# Shaping a minibinder for a phosphoglycerate mutase family protein

Target, a phosphoglycerate mutase family protein from Bacillales: MKVALVRHYKVNKGLPENHRLSTNELVAWFQEYDESDITYGETDLNNIEWKRCFSSDMPRAHKTAKHIYKQEITLLPELREIPMPIIPLKFKLPFILWALLFRISGLINKQARKDMAETKRKVAAVLDRAISESEDDLLIVSHGGIMKFMRKELIKRGFKGPRFDIAVNGKLYLFEKQ

Starting binder, 69 residues: MLERARRLLQIVDNDDDPDSEAAQITLIMAAILFIAYRAAVAAGEVDDYDEEEYKEVQERLIQKNMFFQ

Co-folded model of the target and the binder:
Amino acid sequence: MKVALVRHYKVNKGLPENHRLSTNELVAWFQEYDESDITYGETDLNNIEWKRCFSSDMPRAHKTAKHIYKQEITLLPELREIPMPIIPLKFKLPFILWALLFRISGLINKQARKDMAETKRKVAAVLDRAISESEDDLLIVSHGGIMKFMRKELIKRGFKGPRFDIAVNGKLYLFEKQ
Amino acid sequence: MLERARRLLQIVDNDDDPDSEAAQITLIMAAILFIAYRAAVAAGEVDDYDEEEYKEVQERLIQKNMFFQ
């Protein structure tokens, strides 16, 4: 059985490098990001006939899946990106400081740890469904964060495939179990 | 400072479990070093500033620490 992981195409909303944002402005920025269009490219499907496709139901992932896969796509909310923690601050911070606070929250914040555990459970459930329903080769279109957990779970289940740190948008990462 | 942040990012890139507590602490350290570098750039204290390298390191830190895209 072959499983391919694909990160959605790049979103048409750039990172605010020097822009300072409050929590409310940051939430609004992410909402705009989630609804933004993507820049379509090409994805090498490795000359494999993918008989199944699962996709996150988020617009950026679903649009990517529809671009690269022309048959029926199964939309799964379980494949959504890891939730952003909400840290309530009224003063404005540059985006890199927000990134630091989010990483720190992953270590000490109970809700952030709970969201991570939930993501791991959802990944396991998707793979359980994928294996129990068929031995057909499966294409999965999702997001950079959750794909790290998908890779770990595939390796745990005896699949072999590439390492990646930050998945390249629109690139196919092939995992095989023999 | 910028090179030190890049070295820490490379260490995490080679970690088998990038979500481990050690990997997360390493990413925090890399972000702190980059923020210090950013302050030095703003103060005009960096003679060999390279905008492309700055943007690359900043984007990598944001992507690794915010789990979006």

The site includes a hydrophobic helical face (target Phe95, Ile96, Ala99, Leu100), the neighboring Arg103, and charged residues such as Lys148, Lys152 and Asp165. The binder meets it mainly with its second and third helices, the loop after its first helix, and its C-terminal tail. All structures and binding effects here are predictions and may be mistaken.

Each candidate is built from and compared with the reference, the best design so far. Mutated residues belong to the binder, and their contact partners to the target.

## Candidate 1

Q: Binder Asp17 forms a salt bridge with Lys152, Ile35 rests on Ile96, Leu97 and Leu100, and Gln69 hydrogen-bonds to Arg7 and His8. What does Asp17→Glu + Ile35→Ala + Gln69→Asn do?

A: The predicted effect is strongly negative, and no reliable pose emerges. Alanine is probably too small to cover the hydrophobic patch, though either polar change could contribute.

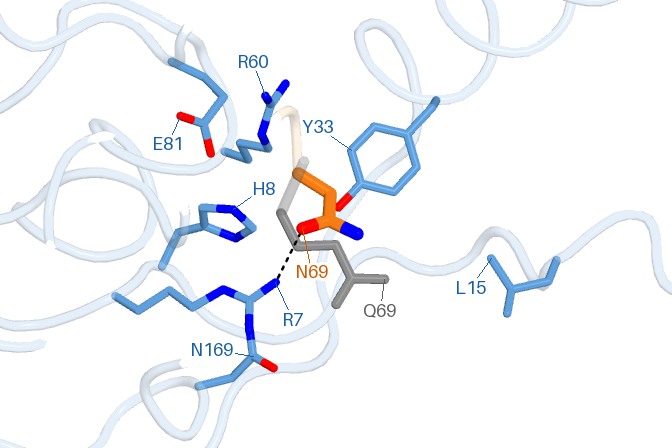
Gln69→Asn near target Arg7, His8 and Tyr33, with the old side chain gray, the new one orange and target residues blue. The close-ups each come from a single predicted structure, whose polar contacts are dashed; the text goes by what most predictions agree on, which may be fewer bonds.

## Candidate 2

Q: In the second helix, Ile28 contacts Leu100, Arg103, Ile104 and Leu107, while Phe34 touches Ile96. How does Ile28→Val + Phe34→Trp fare?

A: This is expected to be a weaker binder. Valine reaches only Leu100 and Arg103, and tryptophan finds no additional partner, so reduced hydrophobic coverage is a plausible cause.

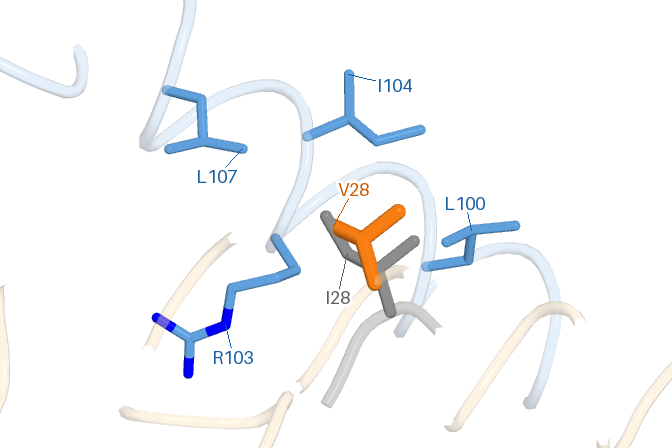
Ile28→Val with target Leu100, Arg103, Ile104 and Leu107.

## Candidate 3

Q: Binder Asp17 pairs with Lys152, Asn65 contacts Ala99 and hydrogen-bonds to Arg103, and Phe68 lies against Leu15, Phe30, Tyr33 and Phe95. What follows from Asp17→Thr + Asn65→His + Phe68→Met?

A: The predicted effect is negative. Histidine preserves the old contacts, but threonine loses the salt bridge and methionine keeps only Leu15. Either loss could be responsible.

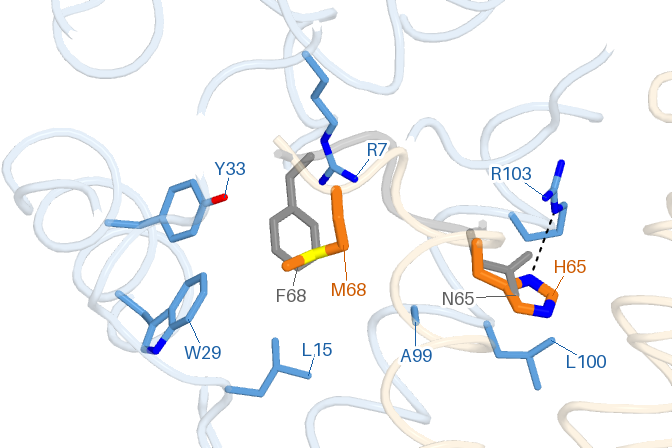
Phe68→Met + Asn65→His with target Leu15, Tyr33, Ala99 and Arg103.

## Candidate 4

Q: Leu27 touches Arg103, Ile28 sits on the hydrophobic face, and the tail's Phe67 contacts Ile82, Arg103 and Met116. What about Leu27→Trp + Ile28→Trp + Phe67→Ser?

A: A much weaker binder is expected, with no dependable pose. Adjacent tryptophans may crowd the interface, while serine removes nonpolar surface from the tail.

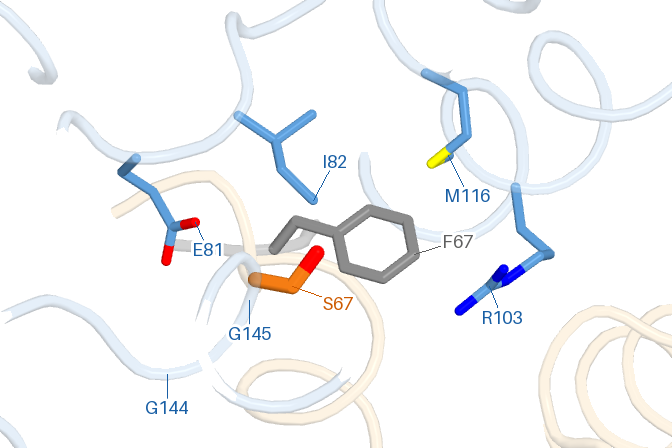
Phe67→Ser, overlaid on the reference pose, near target Ile82, Arg103 and Met116.

## Candidate 5

Q: Phe67 contacts Ile82, Arg103 and Met116, and Gln69 contacts Arg7, His8 and Tyr33. How does the tail respond to Phe67→Val + Gln69→Arg?

A: The predicted effect is positive, and both mutations enter the reference. Valine settles against Leu15, Phe30 and Phe95. Arginine lies along Phe30, Tyr33 and Glu81 and hydrogen-bonds to the backbone of Ile82. Binder Phe68 also gains a backbone hydrogen bond with Gly145, suggesting that the whole tail finds a better fit.

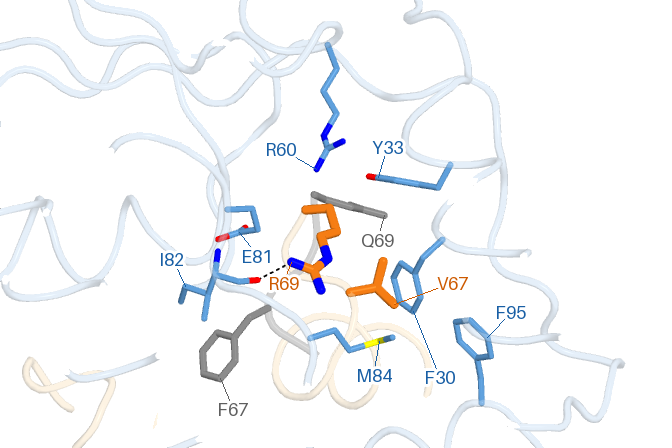
Gln69→Arg + Phe67→Val with target Phe30, Tyr33, Glu81, Ile82 and Phe95.

## Candidate 6

Q: Binder Arg6 has no lasting target contact, Gln63 touches Ile166, and Asn65 contacts Ala99 and Arg103. What comes of Arg6→Lys + Gln63→Glu + Asn65→Leu?

A: This is expected to be a stronger binder and becomes the reference. Leucine gives up a hydrogen bond to Arg103 but adds Leu100, plausibly suiting this nonpolar spot. Lys6 makes no steady contact and Glu63 only grazes Ile166. Binder Asp19 also gains a salt bridge with Lys148, so leucine may not explain everything.

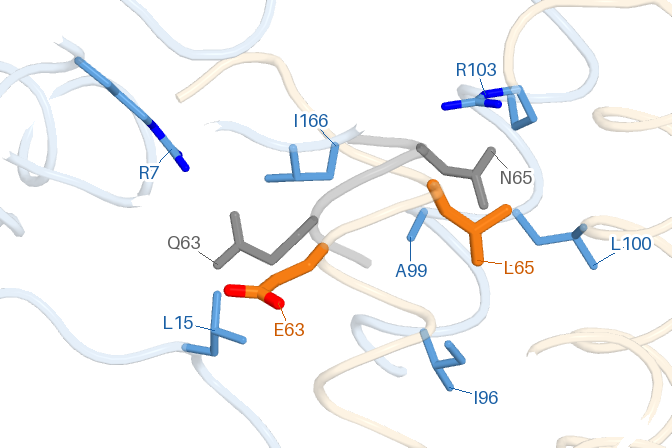
Asn65→Leu + Gln63→Glu with target Ala99, Leu100, Arg103 and Ile166.

## Candidate 7

Q: Ile32 brushes Leu100, Gln58 brushes Glu17 and Ile96, and Leu65 rests on Ala99, Leu100 and Arg103. What does Ile32→Leu + Gln58→Val + Leu65→Ile change?

A: The predicted effect is strongly negative. Leu32 remains marginal, Val58 presses against charged Glu17, and Ile65 loses Leu100. Isoleucine branches next to the backbone, which may spoil the fit at this helix end, though the other mutations could share the cost.

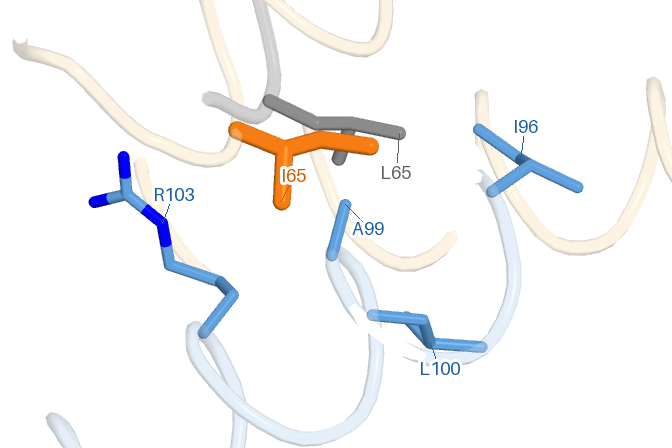
Leu65→Ile with target Ile96, Ala99, Leu100 and Arg103.

## Candidate 8

Q: Binder Leu33, Ala42 and Glu51 have no steady target partners. Does Leu33→Tyr + Ala42→Glu + Glu51→Pro matter?

A: The predicted effect is positive, and all three are carried forward. Glu42 forms a salt bridge with Arg20, which may help. Binder Tyr33 and Pro51 still lack steady contacts but could influence the binder's own fold.

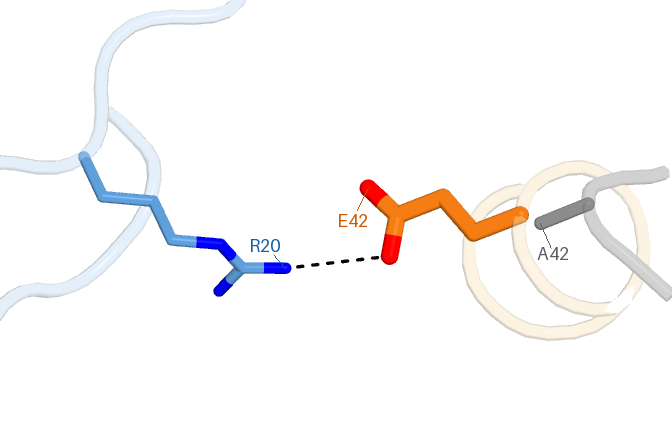
Ala42→Glu with target Arg20.

## Candidate 9

Q: Gln24 touches Leu107, and Arg38 contacts Pro94 while sitting near the similarly charged Arg20. How does Gln24→Arg + Arg38→Trp compare?

A: A weaker binder is expected. Trp38 lies against Arg20 and Pro94, but the salt bridge from binder Glu42 disappears. Arg24 leaves Leu107 and only skims positive Arg103. These changes may outweigh removing the repulsion at position 38.

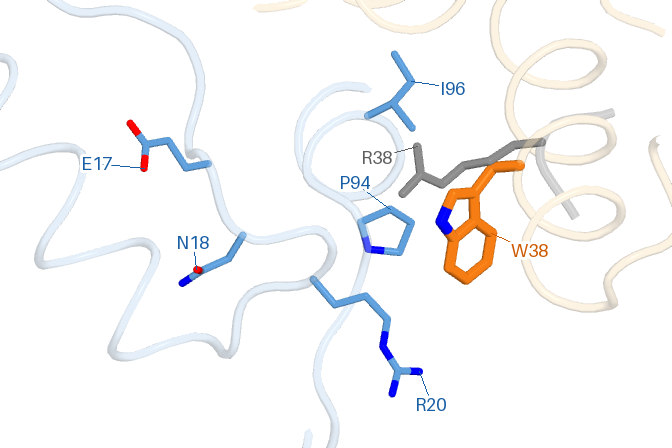
Arg38→Trp with target Arg20, Pro94 and Ile96.

## Candidate 10

Q: Binder Arg7 and Glu21 make no lasting contacts, while Asp16 has a backbone hydrogen bond with Arg163. What happens with Arg7→Glu + Asp16→Glu + Glu21→Leu?

A: The predicted effect is roughly neutral, so the reference stays. Glu7 has no partner, Glu16 grazes Arg163, and Leu21 grazes Leu107. The Glu42 salt bridge is absent too, suggesting that it is not essential.

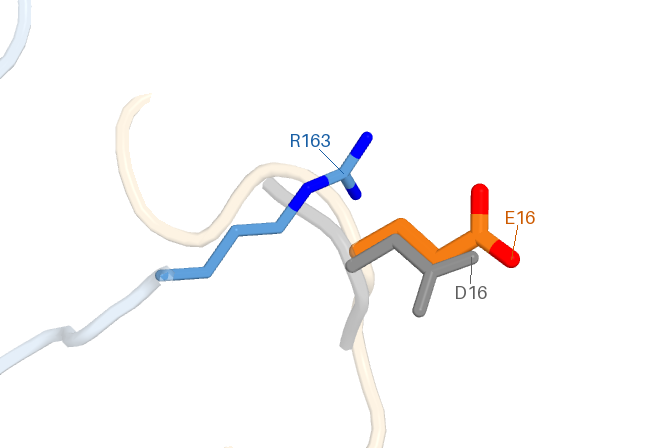
Asp16→Glu with target Arg163.

## Candidate 11

Q: Asp19 now pairs with both Lys148 and Lys152, Glu42 pairs with Arg20, and Phe68 contacts Glu81 and Ile82. What is the result of Asp19→Ala + Glu42→Gln + Phe68→Leu?

A: This is expected to be a weaker binder. Neither Ala19 nor Gln42 holds a contact, and Leu68 shifts to Leu15 and Arg7. Removing two acids that face positive residues is a likely cause, though the tail also changes.

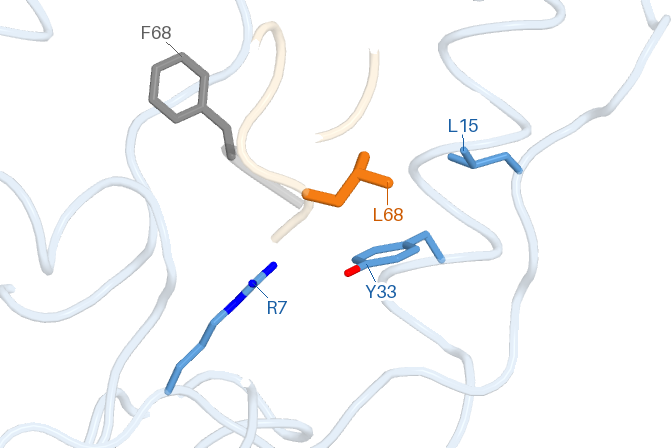
Phe68→Leu, with the old binder overlaid on the new pose, near target Arg7, Leu15 and Tyr33.

## Candidate 12

Q: Leu65 covers Ala99, Leu100 and Arg103, and Phe68 rests on Glu81 and Ile82. Where does Leu65→Ile + Phe68→Asn lead?

A: The predicted effect is strongly negative. Ile65 keeps Ala99 and a backbone hydrogen bond with Arg103 but again misses Leu100. Asn68 makes only glancing contacts. The repeated result casts suspicion on isoleucine here, without isolating it.

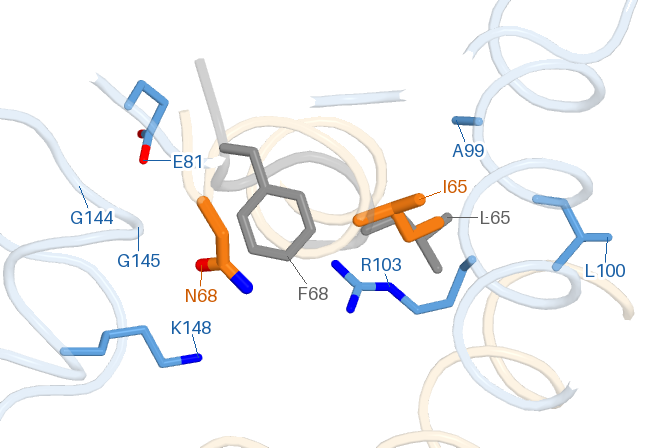
Phe68→Asn + Leu65→Ile with target Glu81, Ala99, Leu100 and Arg103.

## Candidate 13

Q: Ile35 covers Ile96, Leu97 and Leu100. Lys64 forms a salt bridge with Asp165, and Met66 nestles among Phe30, Phe95, Ala99 and Phe102. How does Ile35→Lys + Lys64→Arg + Met66→Arg do?

A: A far weaker binder is expected, and the pose becomes uncertain. Placing charges on two hydrophobic patches probably matters more than exchanging one positive residue for another at 64.

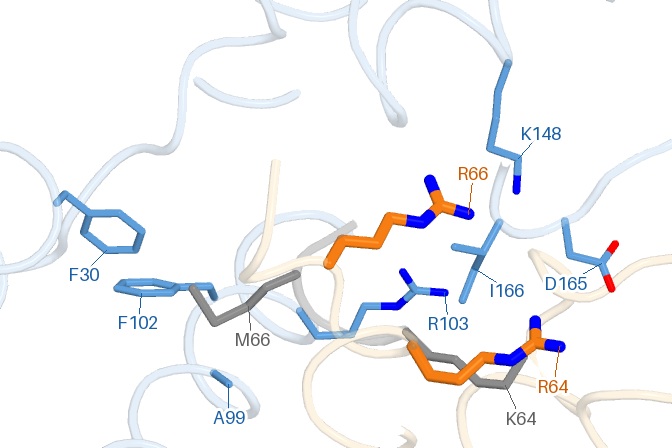
Met66→Arg + Lys64→Arg with target Phe30, Phe102, Arg103 and Asp165.

## Candidate 14

Q: Asp19 bridges Lys148 and Lys152, and Phe68 contacts Glu81 and Ile82. What does Asp19→Gln + Phe68→Arg bring?

A: The predicted effect is negative. Glutamine touches Lys148 but cannot form either salt bridge. Arginine adds Met116 and Gly145 to the old contacts, yet approaches positive Arg103. Poorer charge matching at either position could explain the result.

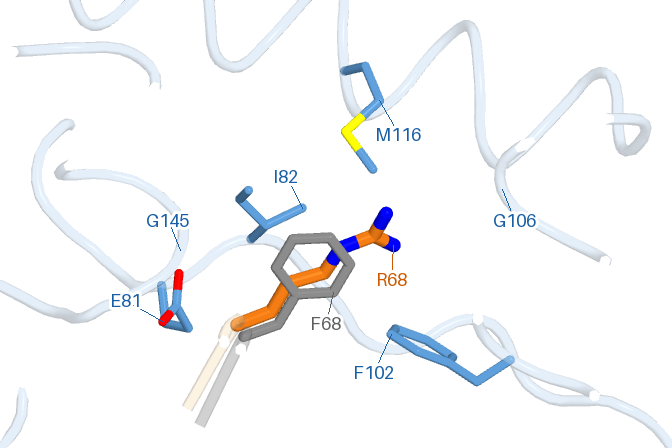
Phe68→Arg with target Glu81, Ile82, Met116 and Gly145.

## Candidate 15

Q: Leu65 contacts Ala99, Leu100 and Arg103, and Phe68 contacts Glu81 and Ile82. Val67 now lies by Gly144, Lys148 and Ile166, with a backbone hydrogen bond to Gly145. What about Leu65→Met + Val67→Leu + Phe68→Asn?

A: Predicted binding is about unchanged, and the reference stays. Methionine preserves leucine's contacts, including Leu100. Leu67 moves onto Leu15, Trp29, Phe30 and Phe95, while Asn68 takes over the Gly145 bond and hydrogen-bonds to Arg7. Asparagine at 68 thus seems tolerable when its neighbors suit a rearranged tail.

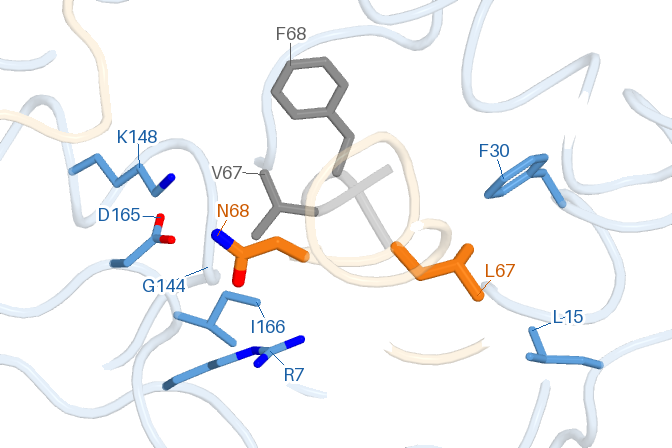
Phe68→Asn + Val67→Leu, with the old binder overlaid on the new pose, near target Arg7, Leu15, Phe30 and Gly144.

## What this target wants

The best design is candidate 8, which accumulates the mutations of candidates 5, 6 and 8. It is expected to be a much stronger binder than the start, and its interface is modelled with confidence.

Final binder: MLERAKRLLQIVDNDDDPDSEAAQITLIMAAIYFIAYRAAVEAGEVDDYDPEEYKEVQERLIEKLMVFR

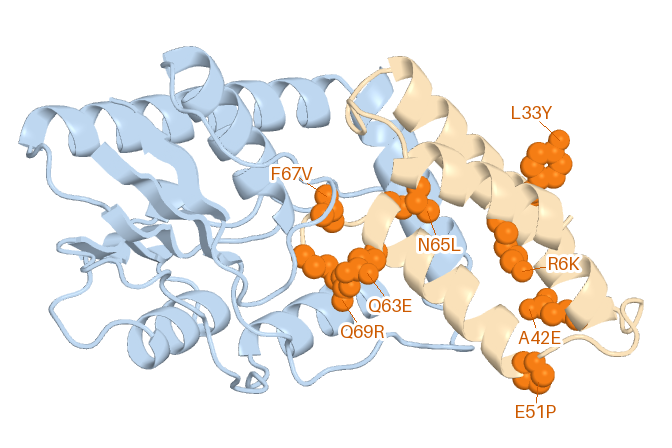
The final complex, with the target pale blue, the binder pale orange and the side chains that differ from the start as orange spheres.

The predictions favor a hydrophobic center: binder Ile28, Ile35 and Ile62 on the target's helical face, Met66 among its phenylalanines, and leucine or methionine at 65 reaching Leu100. In the tail, they favor Val67 together with Arg69. Phenylalanine is the safest choice at 68, although its preferences appear to depend on its neighbors.

Around this center, the favored designs match charges, with binder Asp19 facing Lys148 and Lys152, Lys64 facing Asp165 and, less critically, Glu42 facing Arg20.

The predictions argue against shrinking Ile28 or Ile35, placing tryptophans at both 27 and 28, putting charges at 35 or 66, using isoleucine at 65, and neutralizing Asp19. Every mutation comes with others, so these preferences are inferences from combinations.